The starting design is an 80-residue helical minibinder directed against a DUF2141 domain-containing protein from an unclassified Bacteroides. The structures and binding outcomes described here all come from computational prediction, and none has been measured.

Target sequence: MSGQSATLTIEITKIRFEKGWIRLGLYNHPDQFPVNPSRTYDFRKTSLKDGMMEIILDDILPGTYAISLLDDVNGNDQMDYKLVKIPGEGFGFSNNIKPGLKHPPYDQCSFLIPEGQYRIRIEMQYFGKKT

Starting design: NKKKKKEKKEMKKKLKFKVKLQYMLLMTQMMNMKKMVSKYLPHSKEGKKLIKIIKKYFEKKDKKLDDDFEKSLKKIEKLQ

Folding the sequences together gives this model.
Amino acid sequence: MSGQSATLTIEITKIRFEKGWIRLGLYNHPDQFPVNPSRTYDFRKTSLKDGMMEIILDDILPGTYAISLLDDVNGNDQMDYKLVKIPGEGFGFSNNIKPGLKHPPYDQCSFLIPEGQYRIRIEMQYFGKKT
Amino acid sequence: NKKKKKEKKEMKKKLKFKVKLQYMLLMTQMMNMKKMVSKYLPHSKEGKKLIKIIKKYFEKKDKKLDDDFEKSLKKIEKLQ
Repeated sequence: MSGQSATLTIEITKIRFEKGWIRLGLYNHPDQFPVNPSRTYDFRKTSLKDGMMEIILDDILPGTYAISLLDDVNGNDQMDYKLVKIPGEGFGFSNNIKPGLKHPPYDQCSFLIPEGQYRIRIEMQYFGKKT
Repeated sequence: NKKKKKEKKEMKKKLKFKVKLQYMLLMTQMMNMKKMVSKYLPHSKEGKKLIKIIKKYFEKKDKKLDDDFEKSLKKIEKLQ
């Protein structure tokens, strides 16, 4: 390792569906947020406990980041991007910011990742009522 | 070659993530607009008209996003 290194643990809560993938976008620049991540990660949902799942990102350079999450219930590589279909898929943003009439702002979603081990919690959000 | 195929796969992966998140954010905006109309203009002729305007605006945004996605996907497929 030629410099500082961080390991980020992300506890994702209130995941409604056991099927599919969690898709994560990592952002290290305000111009990218919230839709043009510098890196994307895919995690299969294999060990949900009470709607909770942990994700670990290794080899992170310490610094300021933001995160967006997708609960991709389909689990296939084809995107179902039609807005008239809302199949119960969810989303989340670091610092648990809720989007309103505008995109979630980077400065409200950003957080500092220090050297070493660091832990955050992100709550999944959905449009419909839990059934 | 294998390196270029891997780059295209990564570009497509980022594009699909972007498009999915854009649709989710657009849906959030539309639903919040419709909630405001229902709160302040319930059961009214003016409210019903405004809901139709919001739906048409959203349909245009949805179509533009579809078109932009297809254009971006074609550009990625053309890369050597």

The binder lays its first helix across the target's strands and adjoining loops. Along this helix, Phe17, Leu21, Met24, Leu25 and Thr28 meet a largely nonpolar target surface that includes Val35, Leu70, Phe91, Phe93, Pro99 and Phe127, while Lys13 and Lys20 pair with the target's Asp42 and Glu89. The second helix reaches the target loop spanning Tyr81 to Leu83 through Phe58, Asp66 and Phe69. Each mutant of the binder is compared with its parent, the best design up to that point.

After Asp66→Ser, the modelled interface is less stable. The aspartate on the second helix forms a salt bridge with the target's Lys82, whereas the short, neutral serine only grazes the target's Val84. The binder's Met27 also loses contact with the target's Leu83. Neither loss can be singled out as the cause, and the mutation is discarded.

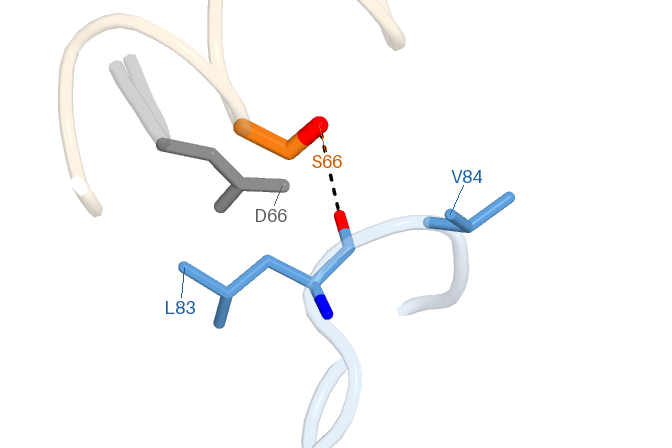
Asp66→Ser near the target's Leu83 and Val84, with the old binder laid onto the new pose, the old side chain in gray, the new one in orange and target residues in blue. Here and below, any dashes link polar atoms that lie close in one sampled model; the description keeps to bonds found in a majority of the models.

With Phe69→Glu, predicted affinity is preserved. The phenylalanine rests against the target's Tyr81, and the glutamate merely brushes the target's Leu83. Nearby contacts rearrange, with the binder's Asp62 gaining a salt bridge to the target's Lys85. The aromatic contact appears replaceable, but the parent is kept.

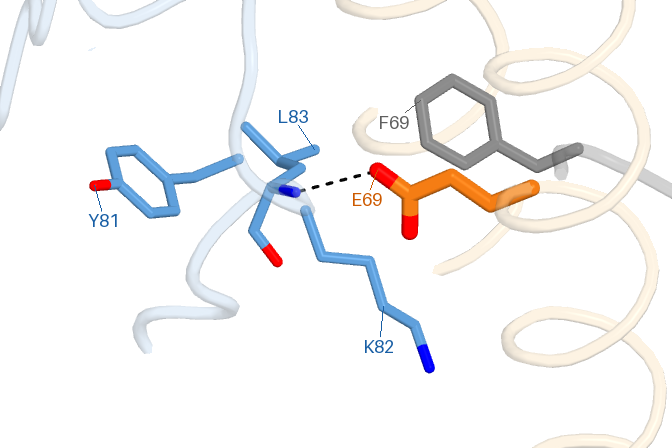
Phe69→Glu beside the target's Tyr81, Lys82 and Leu83.

The computed affinity of the Asp62→Tyr mutant comes out about even with the parent's. The aspartate lies at the fringe of the target's Tyr81, Lys82 and Leu83, and the larger ring only skims the last of these. The binder's Met27 again leaves the target's Leu83, so that contact seems dispensable. The tyrosine is not retained.

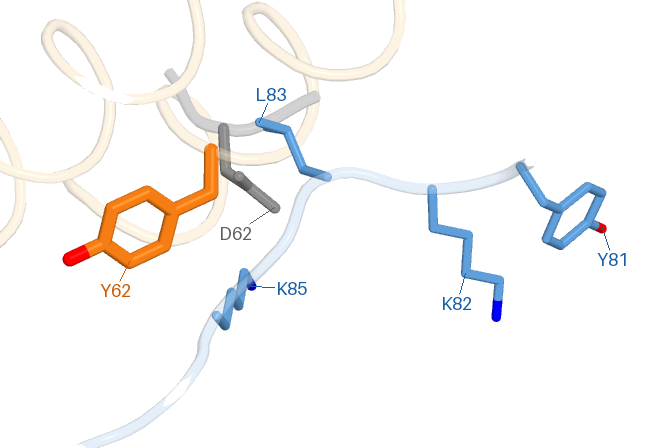
Asp62→Tyr near the target's Tyr81, Lys82, Leu83 and Lys85.

Against the parent, Lys13→Asp + Gln22→Asp + Met24→Arg is predicted to bind far more weakly, and it yields no reliable pose. In the parent, Lys13 pairs with the target's Asp42, Gln22 rests on the target's Val35, and Met24 covers the target's Gly90, Phe91 and Phe127. The mutations would put an acid opposite an acid and bring two charges to nonpolar surfaces. Any of these could be costly, and all three are discarded.

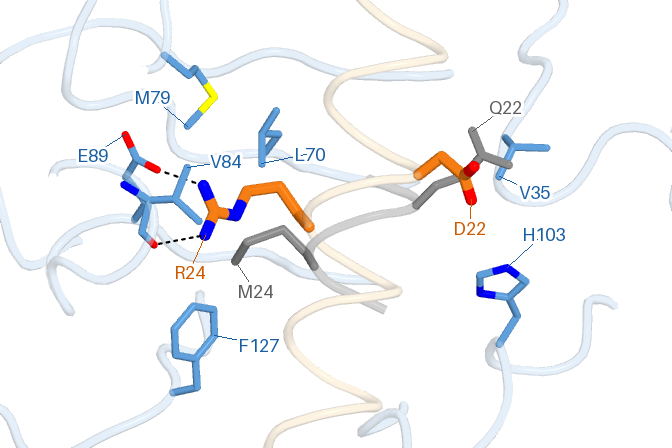
Met24→Arg and Gln22→Asp with the target's Val35, Leu70, Met79, Val84, Glu89, His103 and Phe127.

Lys13→Arg has essentially no effect on predicted binding. Arginine keeps both the positive charge and the salt bridge to the target's Asp42, so either long basic side chain seems to serve. Lysine stays.

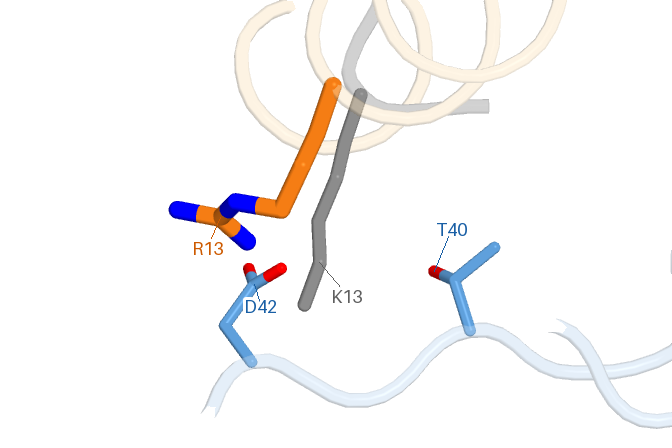
Lys13→Arg beside the target's Thr40 and Asp42.

The modelled interface after Phe69→Gln is about as stable as before. The glutamine gives up the packing against the target's Tyr81 and finds no lasting partner. Together with the glutamate mutant, this suggests that the interface depends little on a ring here. The parent is unchanged.

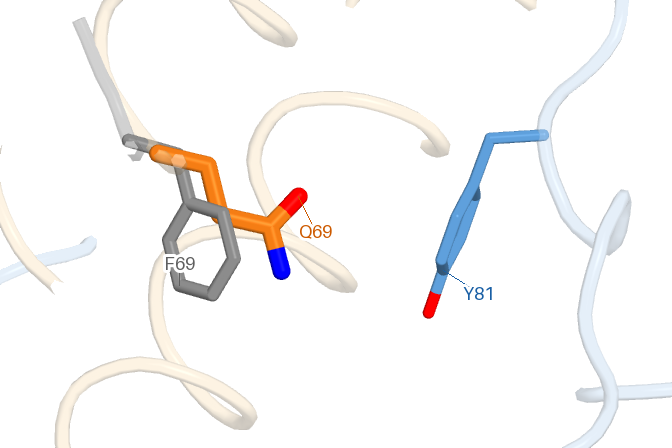
Phe69→Gln near the target's Tyr81.

Where Phe58→Tyr is made, the expected affinity holds steady. Both rings lean from the second helix onto the target's Leu83, and the added hydroxyl gains no new partner. Phenylalanine is kept.

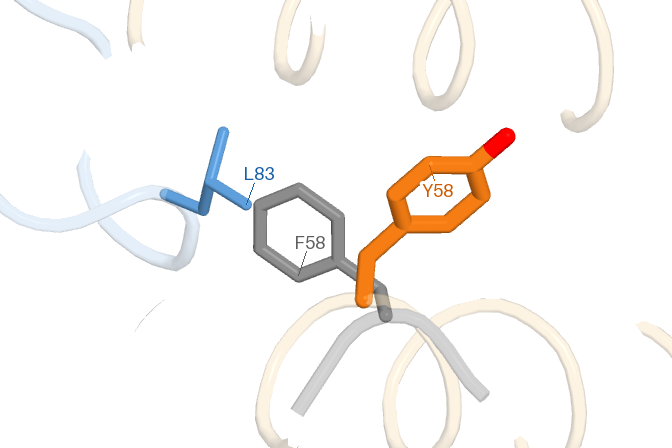
Phe58→Tyr beside the target's Leu83.

The Leu21→Met mutant comes out ahead of the parent in predicted affinity. Leucine, in the middle of the first helix's binding face, touches the target's Val35 and Phe93. Methionine keeps both contacts and also reaches the strand residues Ser68 and Leu70 of the target. Its longer, unbranched and flexible side chain probably fills this recess more completely. Although the binder's Met31 loses its packing on the target's Phe127, the mutant becomes the new parent.

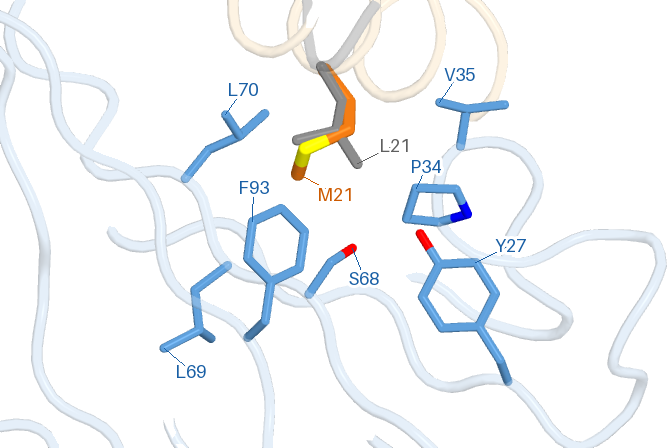
Leu21→Met among the target's Tyr27, Pro34, Val35, Ser68, Leu69, Leu70 and Phe93.

Compared with this parent, Tyr23→Ala + Met31→Leu + Asp62→Met is about level in predicted binding. Tyr23 has only a glancing contact with the target's Tyr81, and alanine has an equally faint one with the target's Ile86. Leucine sits more firmly than Met31 on the target's Phe127, while Met62 just reaches the target's Leu83 from a position that had no stable contact. These look like small adjustments at the rim, and none is carried forward.

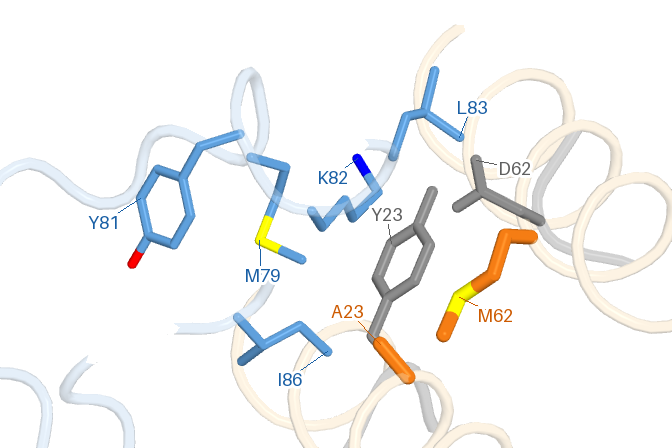
Tyr23→Ala and Asp62→Met near the target's Met79, Tyr81, Lys82, Leu83 and Ile86.

Asp66→Phe is strongly unfavorable for predicted binding. In this parent the aspartate has no persistent contact with the target, and the phenylalanine makes none either. On the first helix, Lys20 loses its contact with the target's Leu70, and Leu25 its contact with the target's Pro104. The effect may be indirect, since the local contacts do not explain it. The mutation is discarded.

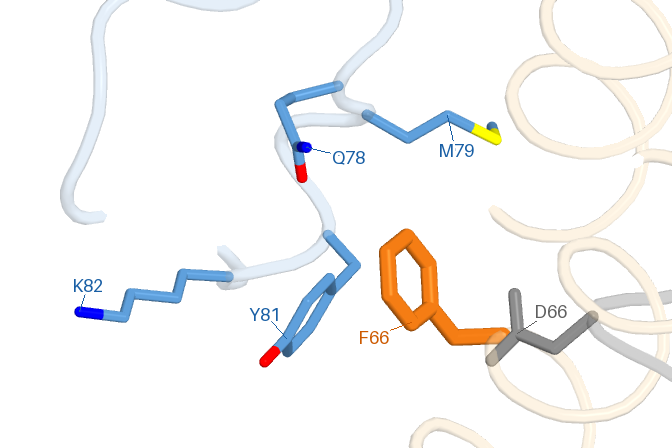
Asp66→Phe near the target's Gln78, Met79, Tyr81 and Lys82.

After Met21→Tyr, the modelled interface is much less stable, and no dependable pose emerges. Methionine fits among the target's Val35, Ser68, Leu70 and Phe93. A rigid ring tipped with a hydroxyl is probably too bulky or too polar for a space that accepts both leucine and methionine. Met21 remains.

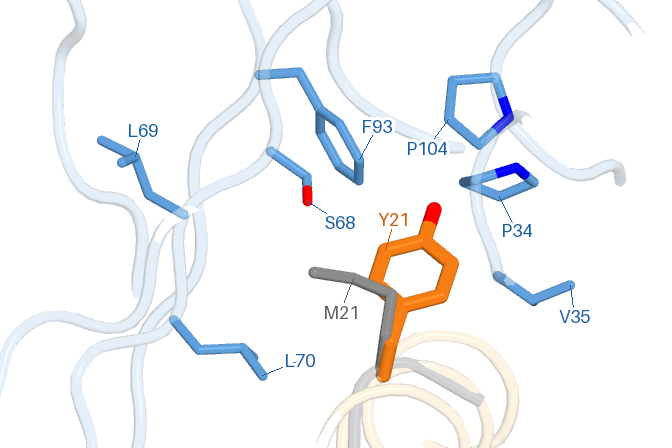
Met21→Tyr with the target's Pro34, Val35, Ser68, Leu69, Leu70, Phe93 and Pro104.

With Val19→Ala, predicted affinity is maintained. The valine has no consistent partner in this parent, while the smaller alanine meets the target's Leu83. Other contacts shift at the margins without net benefit, and valine is kept.

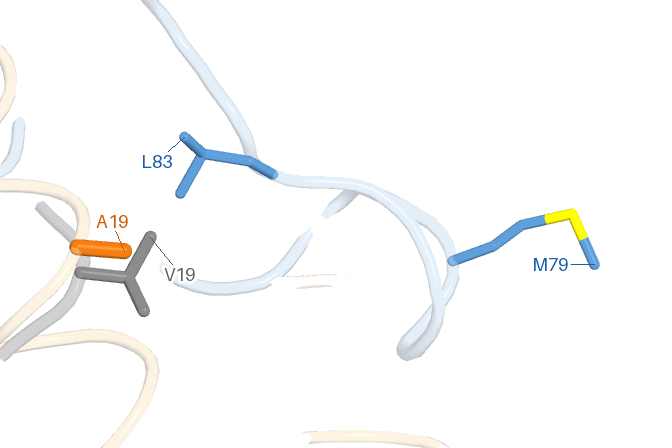
Val19→Ala near the target's Met79 and Leu83.

The computed affinity of the Met24→Thr mutant is close to the parent's. Methionine lies against the target's Glu89, Phe91 and Phe127, and threonine loses the glutamate but still touches both rings. A smaller uncharged side chain therefore seems sufficient at this position, though the parent stands.

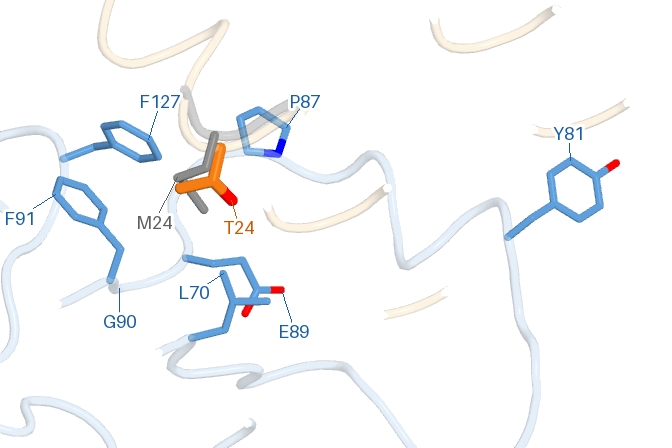
Met24→Thr among the target's Leu70, Tyr81, Pro87, Glu89, Gly90, Phe91 and Phe127.

Set against the parent, Thr28→Val + Asn32→Thr + Glu70→Asp is predicted to bind more tightly. Valine resembles Thr28 in shape but has a methyl in place of the hydroxyl, and it adds the target's Phe91 and Gly100 to the existing contacts with Pro99 and Phe127. Asn32 donates hydrogen bonds to the target backbone at Pro99 and Gly100, whereas threonine simply nestles against the target's Gly100 and Leu101. Neither acid at binder position 70 holds a contact with the target. The binder's Met31 and Met36 also settle onto the target's Phe127 and Leu101, respectively. Broader nonpolar packing is a plausible explanation, but no single mutation can be credited. All three pass into the new parent.

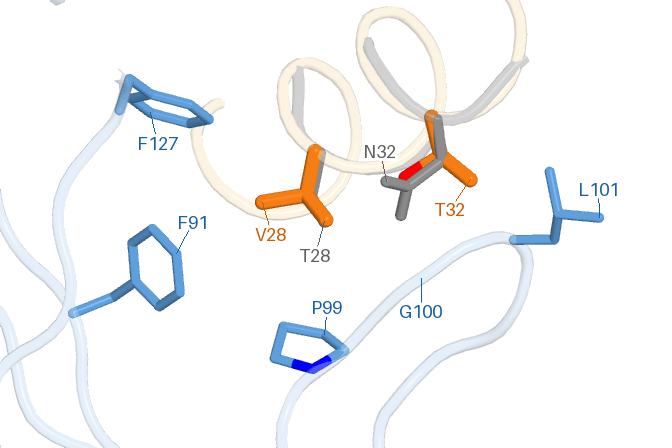
Thr28→Val and Asn32→Thr against the target's Phe91, Pro99, Gly100, Leu101 and Phe127.

Asp66→Phe, made in this new parent, leaves predicted binding about the same. Here the aspartate does form a salt bridge with the target's Lys82, and the phenylalanine trades it for packing on the target's Met79 and Leu83. The salt bridge is thus not essential, and the contrast with the earlier result suggests that the effect at this position depends on the rest of the binder. Aspartate is retained.

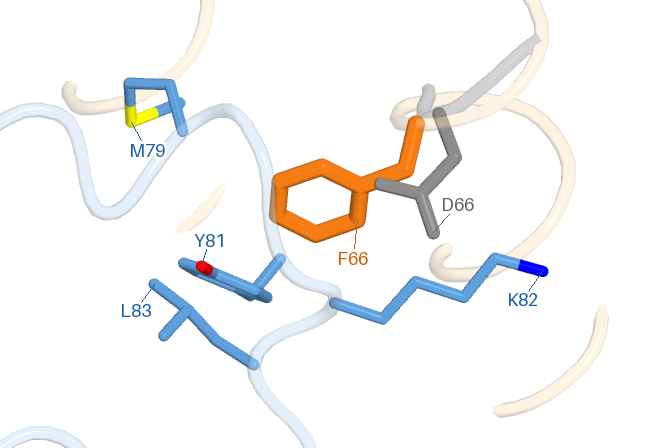
Asp66→Phe beside the target's Met79, Tyr81, Lys82 and Leu83.

The modelled interface after Met31→Leu is roughly as stable as the parent's. Both side chains rest on the target's Phe127, which appears to accept either aliphatic shape. The mutation is not adopted.

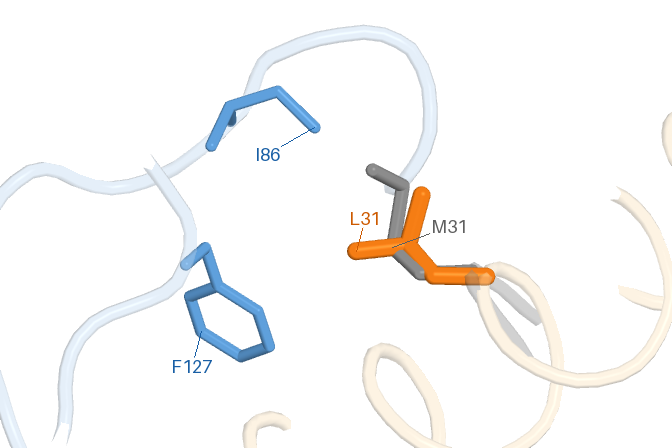
Met31→Leu near the target's Ile86 and Phe127.

Where Phe17→Gln is made, predicted affinity falls sharply. The phenylalanine spreads over the target's Arg23, Leu24, Gly25, Pro37, Thr40 and Leu70, where the absence of a side chain on glycine likely leaves room for a flat ring. Glutamine exchanges all of this for a hydrogen bond to the target's Asp42. The binder's Lys14 also loses its hydrogen bond to the target's Ser38 backbone, and Met21 draws away from the target's Ser68. The ring appears to anchor this stretch of helix, and it is kept.

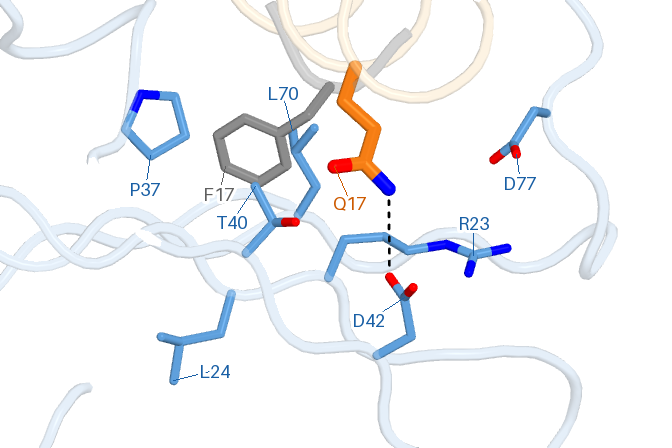
Phe17→Gln among the target's Arg23, Leu24, Pro37, Thr40, Asp42, Leu70 and Asp77.

The best design overall carries Leu21→Met + Thr28→Val + Asn32→Thr + Glu70→Asp. Its interface is modelled with confidence, and it is predicted to bind far better than the starting design.

Final design: NKKKKKEKKEMKKKLKFKVKMQYMLLMVQMMTMKKMVSKYLPHSKEGKKLIKIIKKYFEKKDKKLDDDFDKSLKKIEKLQ

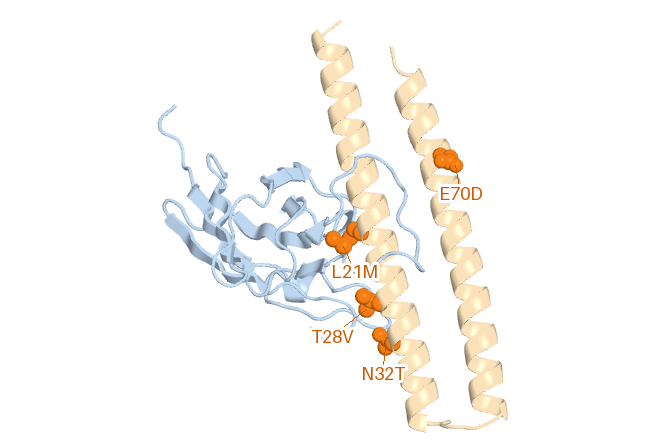
The whole final complex, with the target in pale blue, the binder in pale orange and the side chains that differ from the start as orange spheres.

For this target, the predictions favor a helix with a continuous nonpolar face. They favor an aromatic ring at binder position 17, over the target's Gly25 and Leu70, and a flexible methionine at 21, reaching the target's Ser68 and Phe93. Further along, Leu25 and the jointly introduced Val28 and Thr32 cover the target loop from Pro99 to Pro104. Binder position 24 accepts methionine or threonine against the target's aromatic rings, position 31 accepts methionine or leucine, and either lysine or arginine at 13 can pair with the target's Asp42. Binder positions 19, 58, 62 and 69 tolerate the substitutions tried but gain nothing from them. The changes to avoid are glutamine at 17, tyrosine at 21, and the combination of acids at 13 and 22 with arginine at 24. Aspartate is the safest choice at 66, where replacements are predicted to be neutral at best.